Interviewer: What chemical problem does this site pose for a binder?

Designer: The target is a UBX domain-containing protein from malvids, and the sequence here may be only one domain of it. The site lies on strands and nearby loops, where exposed aromatic rings and a proline sit close to arginines and a lysine. A binder has to cover greasy surface and also answer positive charge, often with neighboring residues on the same helix. Everything said here about structure and binding is computed; none of it has been measured at the bench.

Interviewer: Which sequences are we starting from?

Designer: The target comes first, then the starting binder, a small helical protein of 85 residues.

Target: MHPGKQLSKSRQNSSTQGKDTRILIRFPSGVRREQSFSSTDKILSIYRYVDSLGLPEIGNYQLISSFPKRAYSVDQMGMTLKDAGIYPTAFLFVELL

Starting binder: QNEDEDEDRLARNLADQLKAALVELRRARQEGISPEEIEDFADFFEEVEEFIDDNPGFSPYQRQIIRALLEQARELLEELEEAAQ

The predicted pose of the binder on its target:
Amino acid sequence: MHPGKQLSKSRQNSSTQGKDTRILIRFPSGVRREQSFSSTDKILSIYRYVDSLGLPEIGNYQLISSFPKRAYSVDQMGMTLKDAGIYPTAFLFVELL
Amino acid sequence: QNEDEDEDRLARNLADQLKAALVELRRARQEGISPEEIEDFADFFEEVEEFIDDNPGFSPYQRQIIRALLEQARELLEELEEAAQ
Repeated sequence: MHPGKQLSKSRQNSSTQGKDTRILIRFPSGVRREQSFSSTDKILSIYRYVDSLGLPEIGNYQLISSFPKRAYSVDQMGMTLKDAGIYPTAFLFVELL
Repeated sequence: QNEDEDEDRLARNLADQLKAALVELRRARQEGISPEEIEDFADFFEEVEEFIDDNPGFSPYQRQIIRALLEQARELLEELEEAAQ
């Protein structure tokens, strides 16, 4: 069993200096997570964050944005958040493959 | 002060995202909308609403602006869903 990070009932995510982008992620279970990034970080950084959560029901997946609807697949992991247009805030969804 | 500027920038960005969604919904009124698109819009609006409800840093004024846009967007989405039946 992977130990998950357990948050209190209050939801929070702190912005640190130098991290100007807030990414909100909804998982298929309905669980939500928020993490701050720099707009110069790469899409790979978001995938690493999601992987670090240790969620056992997630195997192969991709991150999806809305409007325009976009899949950020493995070919796009080197794209910066700024170039991807997901700055300063984006709502991403985990789609199981 | 940085927190105030961050929240103001955030509120403007959320408003812009909702305005972009309204533009897309208005196009869908003329071109049609799929059930998948309806679900995508509904999911997006739910995430925006949850975010503003759970973020205590937004002022009442900022929340009112975002909620007014959400209300407009949801009304239009409901109209499109009914017309698609």

Interviewer: The first step pairs two substitutions on the binder's helix 1, Leu10Ile/Asn13Thr. Leu10 lies on the target's Arg22 and Asn13 on its Pro88. How does the pair fare?

Designer: It is predicted to bind more weakly than the parent, which stays the starting design. Ile10 keeps Arg22 and also reaches the target's Thr89; Thr13 keeps Pro88 and meets Thr89 too. Elsewhere, the binder's Glu36 loses its salt bridge with the target's Lys69. That lost charge pairing may contribute, but the step can't say which substitution is responsible.

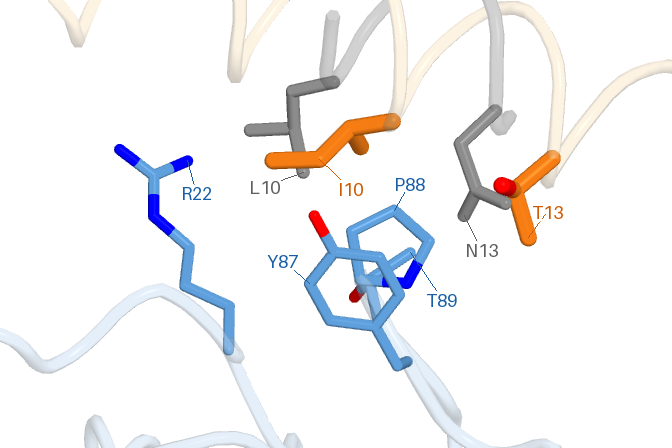
Leu10Ile/Asn13Thr beside the target's Arg22, Tyr87, Pro88 and Thr89, with the old side chains in gray, the new ones in orange and the target's residues in blue. The close-ups each come from a single predicted structure, whose polar contacts are dashed; a bond that most other predictions lack is treated as absent in the text.

Interviewer: Next is Glu50Val, on helix 2, where the binder's Glu50 rests against the target's Arg32. What does that do?

Designer: This one is predicted to bind more tightly, so Glu50Val becomes part of the parent. Val50 still lies against Arg32. An acid facing an arginine sounds ideal, yet the model shows Glu50 only in packing contact there, with no salt bridge. A nonpolar side chain may simply suit that packing role better.

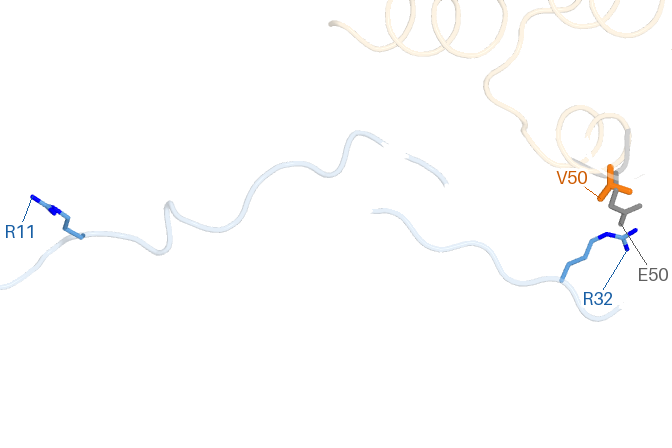
Glu50Val near the target's Arg11 and Arg32.

Interviewer: Back on helix 1, Ala21 touches the target's Phe67. What about a slightly larger side chain, Ala21Val?

Designer: The prediction is about level with the parent, so the substitution isn't carried forward. Val21 keeps the contact with Phe67, and the binder's Arg9 additionally settles against the target's Pro88. The extra bulk appears to be tolerated here without earning anything.

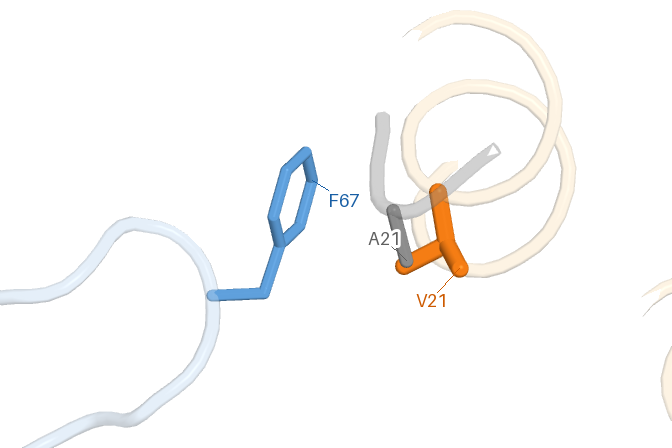
Ala21Val against the target's Phe67.

Interviewer: Then Phe51Ala. The binder's Phe51 sits on helix 2 and covers the target's Arg22, Leu24 and Phe91. What happens when the ring goes?

Designer: Predicted binding is far weaker, and the parent keeps its Phe51. Ala51 still meets Phe91 but no longer reaches Arg22 or Leu24. The likely reason is size: a methyl group can't cover what a whole aromatic ring did.

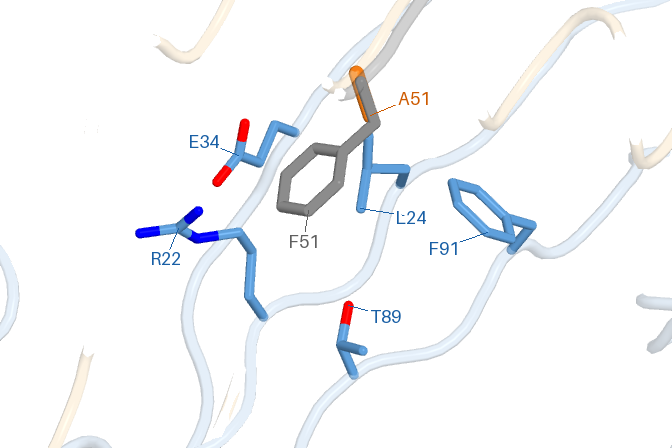
Phe51Ala among the target's Arg22, Leu24, Glu34, Thr89 and Phe91.

Interviewer: Glu24Pro puts a proline into helix 1, at a position with no steady contact to the target. Does the binder notice?

Designer: Hardly: it is predicted to bind about as well as the parent, which remains unchanged. Position 24 makes no lasting contact before or after, so the interface offers little to explain. Proline within a helix is usually a risk, because it can't supply the usual backbone hydrogen bond, so a neutral prediction is no general license for it.

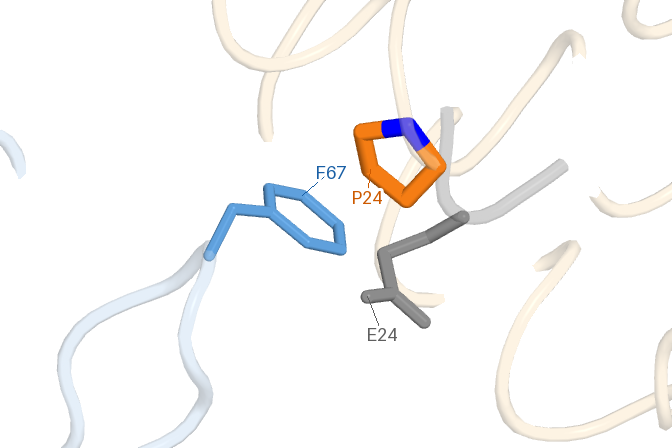
Glu24Pro, with the target's Phe67 shown nearby.

Interviewer: Leu14 is also on helix 1 and packs on the target's Phe91. How does a polar replacement, Leu14Gln, do?

Designer: Much worse: it is predicted to bind far more weakly, and Leu14 stays in the parent. Gln14 still lies against Phe91, so the contact survives while its character changes. The probable cause is polarity, since an amide is a poorer partner for an aromatic ring than a greasy leucine.

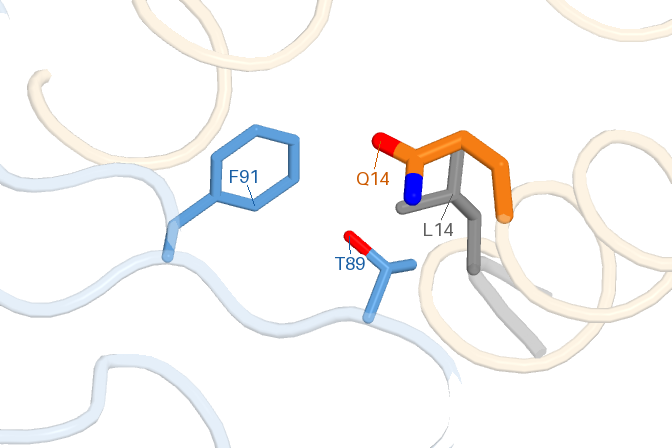
Leu14Gln next to the target's Thr89 and Phe91.

Interviewer: Another pair: Asn13Leu/Phe44Tyr. Asn13 sits on the target's Pro88, while Phe44, on helix 2, covers Ser66, Phe67 and Phe91. Where does this step land?

Designer: Far below the parent in predicted binding, so neither substitution is kept. Leu13 holds on to Pro88, and Tyr44 keeps Ser66 and Phe91 but loses Phe67. The binder's Leu10 picks up the target's Thr89, while Gln17 loses its side-chain hydrogen bond to the backbone of that same residue. The lost polar contact may matter, but the pair doesn't reveal which substitution does the harm.

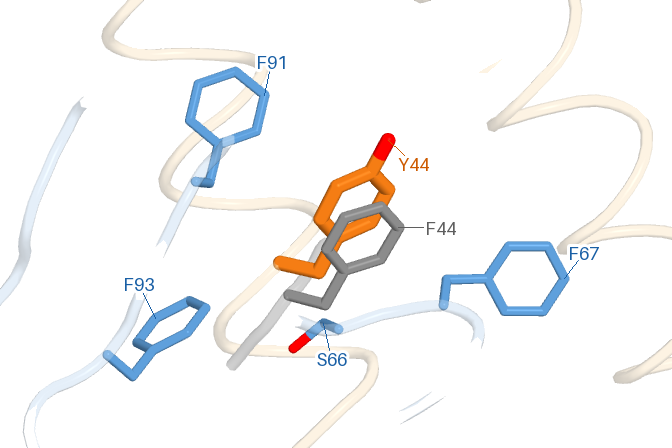
Phe44Tyr facing the target's Ser66, Phe67, Phe91 and Phe93.

Interviewer: Asp43Gly/Glu47Asn removes two acids from helix 2. Asp43 pairs with the target's Arg26 and touches Phe93; Glu47 pairs with Arg26 and Arg32 and also lies on Phe91 and Phe93. What is the result?

Designer: The double substitution is predicted to bind far more weakly, and the parent keeps its acids. Gly43 has only a faint contact with Arg26 and Phe93. Asn47 moves to Leu24 and Phe91 and makes a hydrogen bond to Arg32, but its salt bridges are gone. New contacts from the binder's Leu10 and Leu14 to Thr89, and from Phe51 to Glu34, don't make up for it; Phe51 also leaves Leu24. Lost negative charge opposite arginines is the natural suspect, though the two positions can't be separated.

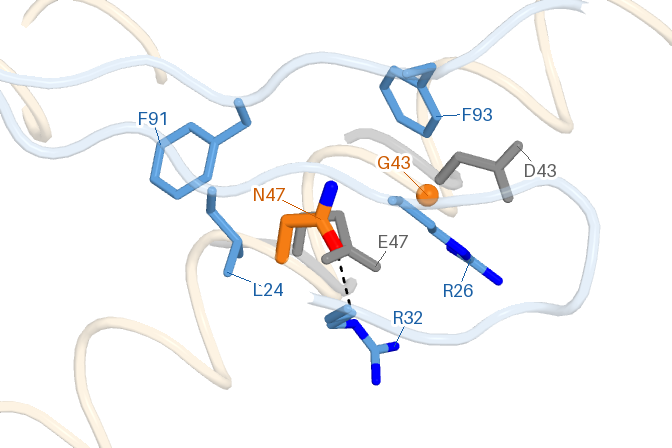
Asp43Gly/Glu47Asn around the target's Leu24, Arg26, Arg32, Phe91 and Phe93.

Interviewer: Phe51 comes up again, this time as Phe51Leu, which stays greasy and fairly large. Is that enough?

Designer: No, predicted binding again falls far below the parent. Leu51 keeps Phe91 but, like alanine, loses Arg22 and Leu24, and the binder's Glu36 drops its salt bridge with Lys69. Taken with the alanine result, this suggests that the site needs the breadth of an aromatic ring here, beyond mere greasiness.

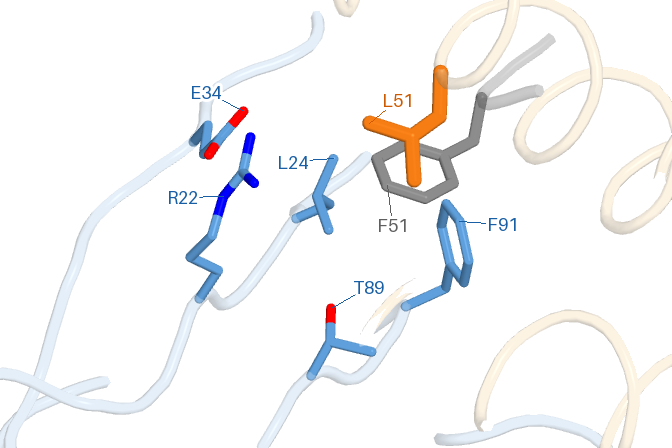
Phe51Leu among the target's Arg22, Leu24, Glu34, Thr89 and Phe91.

Interviewer: Glu46, on helix 2, forms salt bridges with the target's Arg26 and Arg32. What does Glu46Met change?

Designer: Very little overall: it is predicted to match the parent, which is left as it is. Met46 gives up the salt bridges and only grazes Arg32, while the binder's Arg9 gains a contact with Pro88. One reading is that Glu47, which pairs with the same arginines, already supplies much of the charge they need.

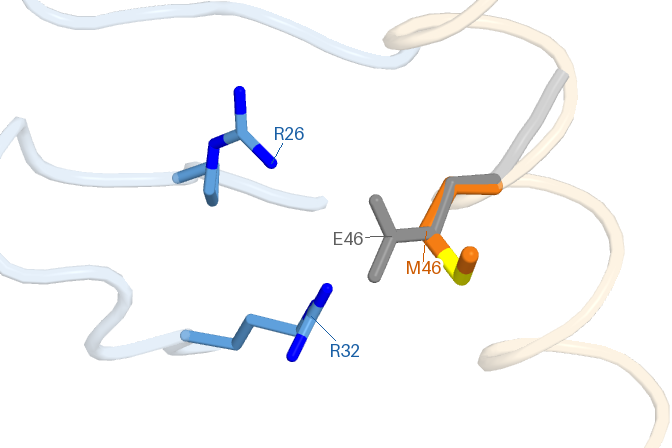
Glu46Met by the target's Arg26 and Arg32.

Interviewer: Leu14Gln returns, now joined by Phe41Leu on helix 2, where Phe41 covers the target's Phe67. How does Leu14Gln/Phe41Leu compare?

Designer: It is predicted to bind far more weakly than the parent, and nothing is carried forward. Gln14 stays on Phe91 and Leu41 stays on Phe67. Glu24 gains contact with Phe67, while Glu36 loses its salt bridge with Lys69. Leu14Gln alone already has a large predicted cost, so this step says little about Phe41Leu.

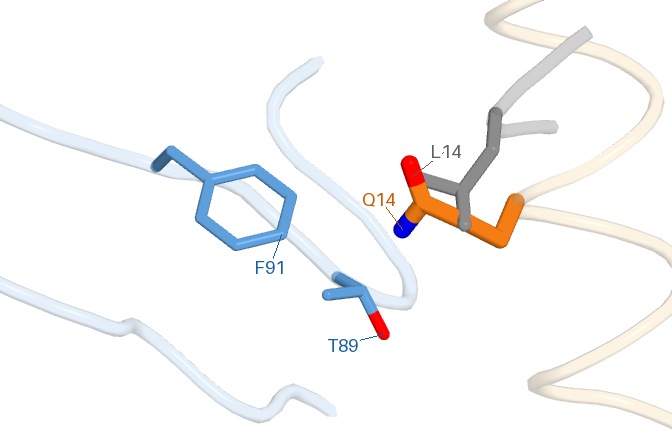
Leu14Gln, from the paired step, beside the target's Thr89 and Phe91.

Interviewer: Val48Ala trims a helix 2 side chain that lies on the target's Phe91. What follows?

Designer: No real change: predicted binding is on a par with the parent, and Val48 stays. Ala48 still touches Phe91. Around it, the binder's Arg9 gains a hydrogen bond to the backbone of the target's Asp20, and Phe51 trades Leu24 for Glu34. The bulk of valine seems to contribute little at this position.

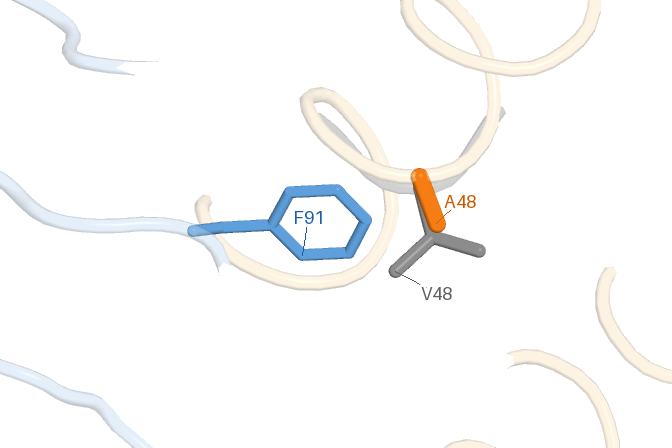
Val48Ala against the target's Phe91.

Interviewer: Asp40 on helix 2 forms a salt bridge with the target's Lys69. Asp40Gly takes away the whole side chain. What is the effect?

Designer: It is predicted to bind more tightly, and Gly40 joins Val50 in the new parent. The salt bridge is lost, but the backbone at Gly40 now hydrogen-bonds to the target's Ser66. The binder's Ala20 and Glu24 also come into contact with Phe67, while Phe44 leaves Ser66. Perhaps the missing side chain lets the surfaces fit more closely, with Glu36 still there to pair with Lys69.

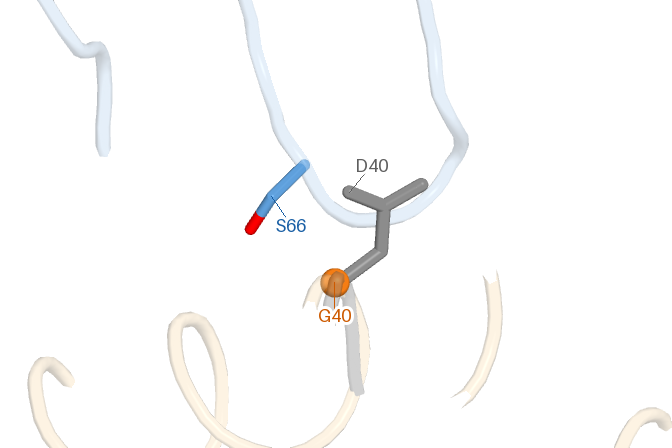
Asp40Gly near the target's Ser66, with the old binder laid onto the new pose.

Interviewer: Phe44Tyr appeared earlier alongside Asn13Leu. How does it do alone, on this parent?

Designer: About evenly with the parent in predicted binding, so Phe44 stays. Tyr44 keeps both Phe67 and Phe91, and the only loss is Ala20's contact with Phe67. The ring is retained, which probably explains the tolerance. It also shifts suspicion for the earlier pair toward Asn13Leu, though the parent was different then.

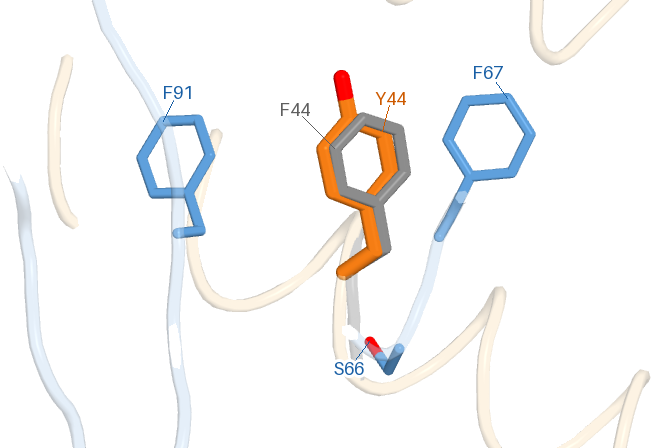
Phe44Tyr facing the target's Ser66, Phe67 and Phe91.

Interviewer: And Asn13Thr without its earlier partner?

Designer: Alone, it is still predicted to bind more weakly, and the parent keeps Asn13. Thr13 remains on the target's Pro88, and Leu10 even gains Thr89. The contacts don't explain the loss.

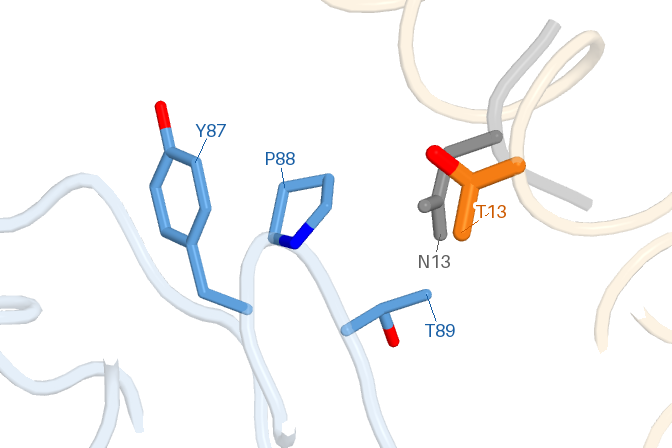
Asn13Thr beside the target's Tyr87, Pro88 and Thr89.

Interviewer: The next step is Val50Trp/Gln64Ala. Val50 lies on the target's Arg32, while Gln64, on helix 3, has no steady contact with the target. What comes of it?

Designer: Predicted binding is tighter, and both substitutions enter the parent. Trp50 holds Arg32 and adds Leu24, which Phe51 gives up. Ala64 touches the target no more than Gln64 did. A broad aromatic surface over Arg32 and Leu24 is a plausible source of the gain, but the pair leaves Gln64Ala's share unknown.

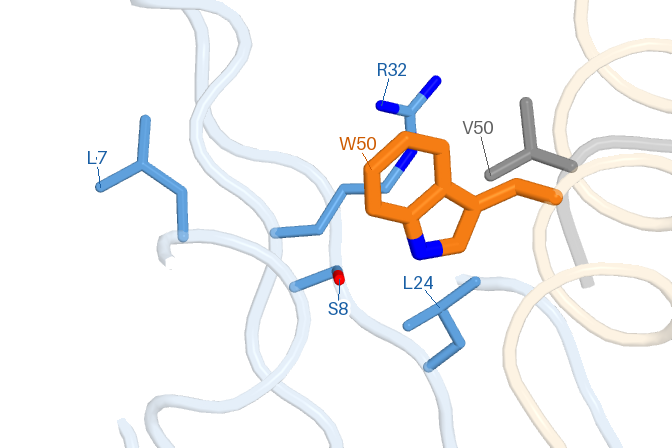
Val50Trp near the target's Leu7, Ser8, Leu24 and Arg32.

Interviewer: Phe41 covers the target's Phe67. What about Phe41Asn?

Designer: That substitution is predicted to bind more weakly, so Phe41 remains in the parent. Asn41 makes only glancing contact with Phe67. A small polar side chain is probably a poor replacement for a ring against a ring.

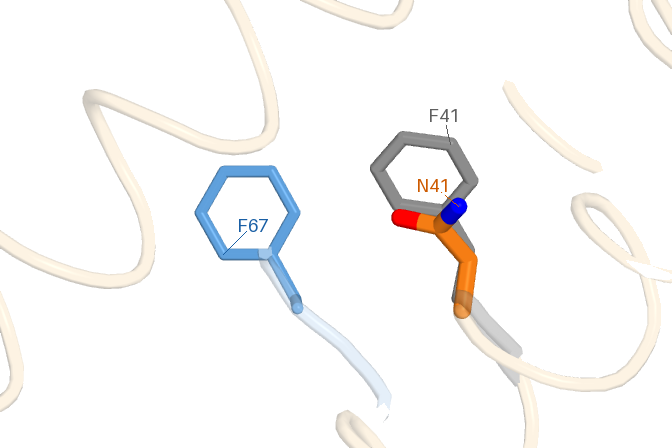
Phe41Asn opposite the target's Phe67.

Interviewer: What about Gln17Ile/Phe41Tyr? Gln17, on helix 1, hydrogen-bonds through its side chain to the backbone of the target's Thr89.

Designer: This pair, too, is predicted to bind more weakly, and the parent stands. Ile17 loses that hydrogen bond and lies on Phe67 instead; Tyr41 keeps Phe67. Leu10 gains Thr89 as Phe51 loses it. The missing hydrogen bond is a reasonable suspect, since isoleucine can't replace it, but the step doesn't isolate either substitution.

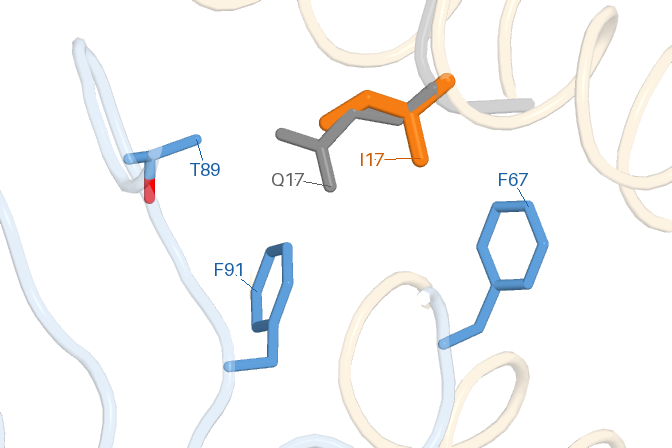
Gln17Ile near the target's Phe67, Thr89 and Phe91.

Interviewer: So which design stands at the end?

Designer: The parent carrying Asp40Gly, Glu50Trp and Gln64Ala relative to the start. It is predicted to bind far more tightly than the starting design, with a confidently modelled interface.

Final binder: QNEDEDEDRLARNLADQLKAALVELRRARQEGISPEEIEGFADFFEEVEWFIDDNPGFSPYQRAIIRALLEQARELLEELEEAAQ

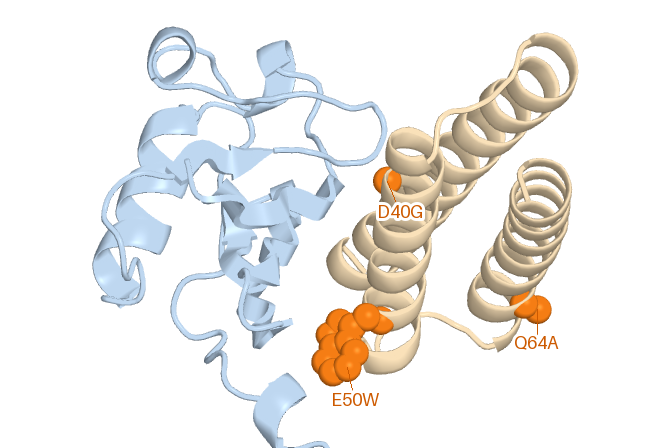
The whole final complex, with the target in pale blue, the binder in pale orange and the side chains that differ from the start as orange spheres.

Interviewer: What, then, does this target want from a binder?

Designer: The predictions favor a greasy core over the target's Phe91, with leucine at binder position 14 and phenylalanine at 51. Glutamine at 14, and alanine or leucine at 51, all carry large predicted costs. Position 44 accepts phenylalanine or tyrosine, and 48 accepts valine or alanine. Over Phe67, an aromatic at 41 looks preferable to asparagine; leucine and tyrosine were tried there only in pairs, so they remain unsettled.

Facing Arg26 and Arg32, the predictions favor keeping the acids at 43 and 47, at least as a pair, while the one at 46 seems dispensable. Position 50 favors nonpolar bulk: valine improves on glutamate, and tryptophan appears better still, with the doubt that Gln64Ala came with it. Glycine at 40 is favored over aspartate, so a salt bridge isn't automatically worth its place.

Along the edge by Pro88 and Thr89, asparagine at 13 is favored over threonine, for reasons the contacts don't show, and glutamine at 17 is worth keeping for its hydrogen bond, though its loss was never tested alone. Valine at 21 is tolerated. So was proline at 24, but that was before Glu24 gained its contact with Phe67, so it would need a fresh look. Above all, avoid putting polar groups against the aromatic rings, shrinking Phe51, or stripping the acids that face the arginines.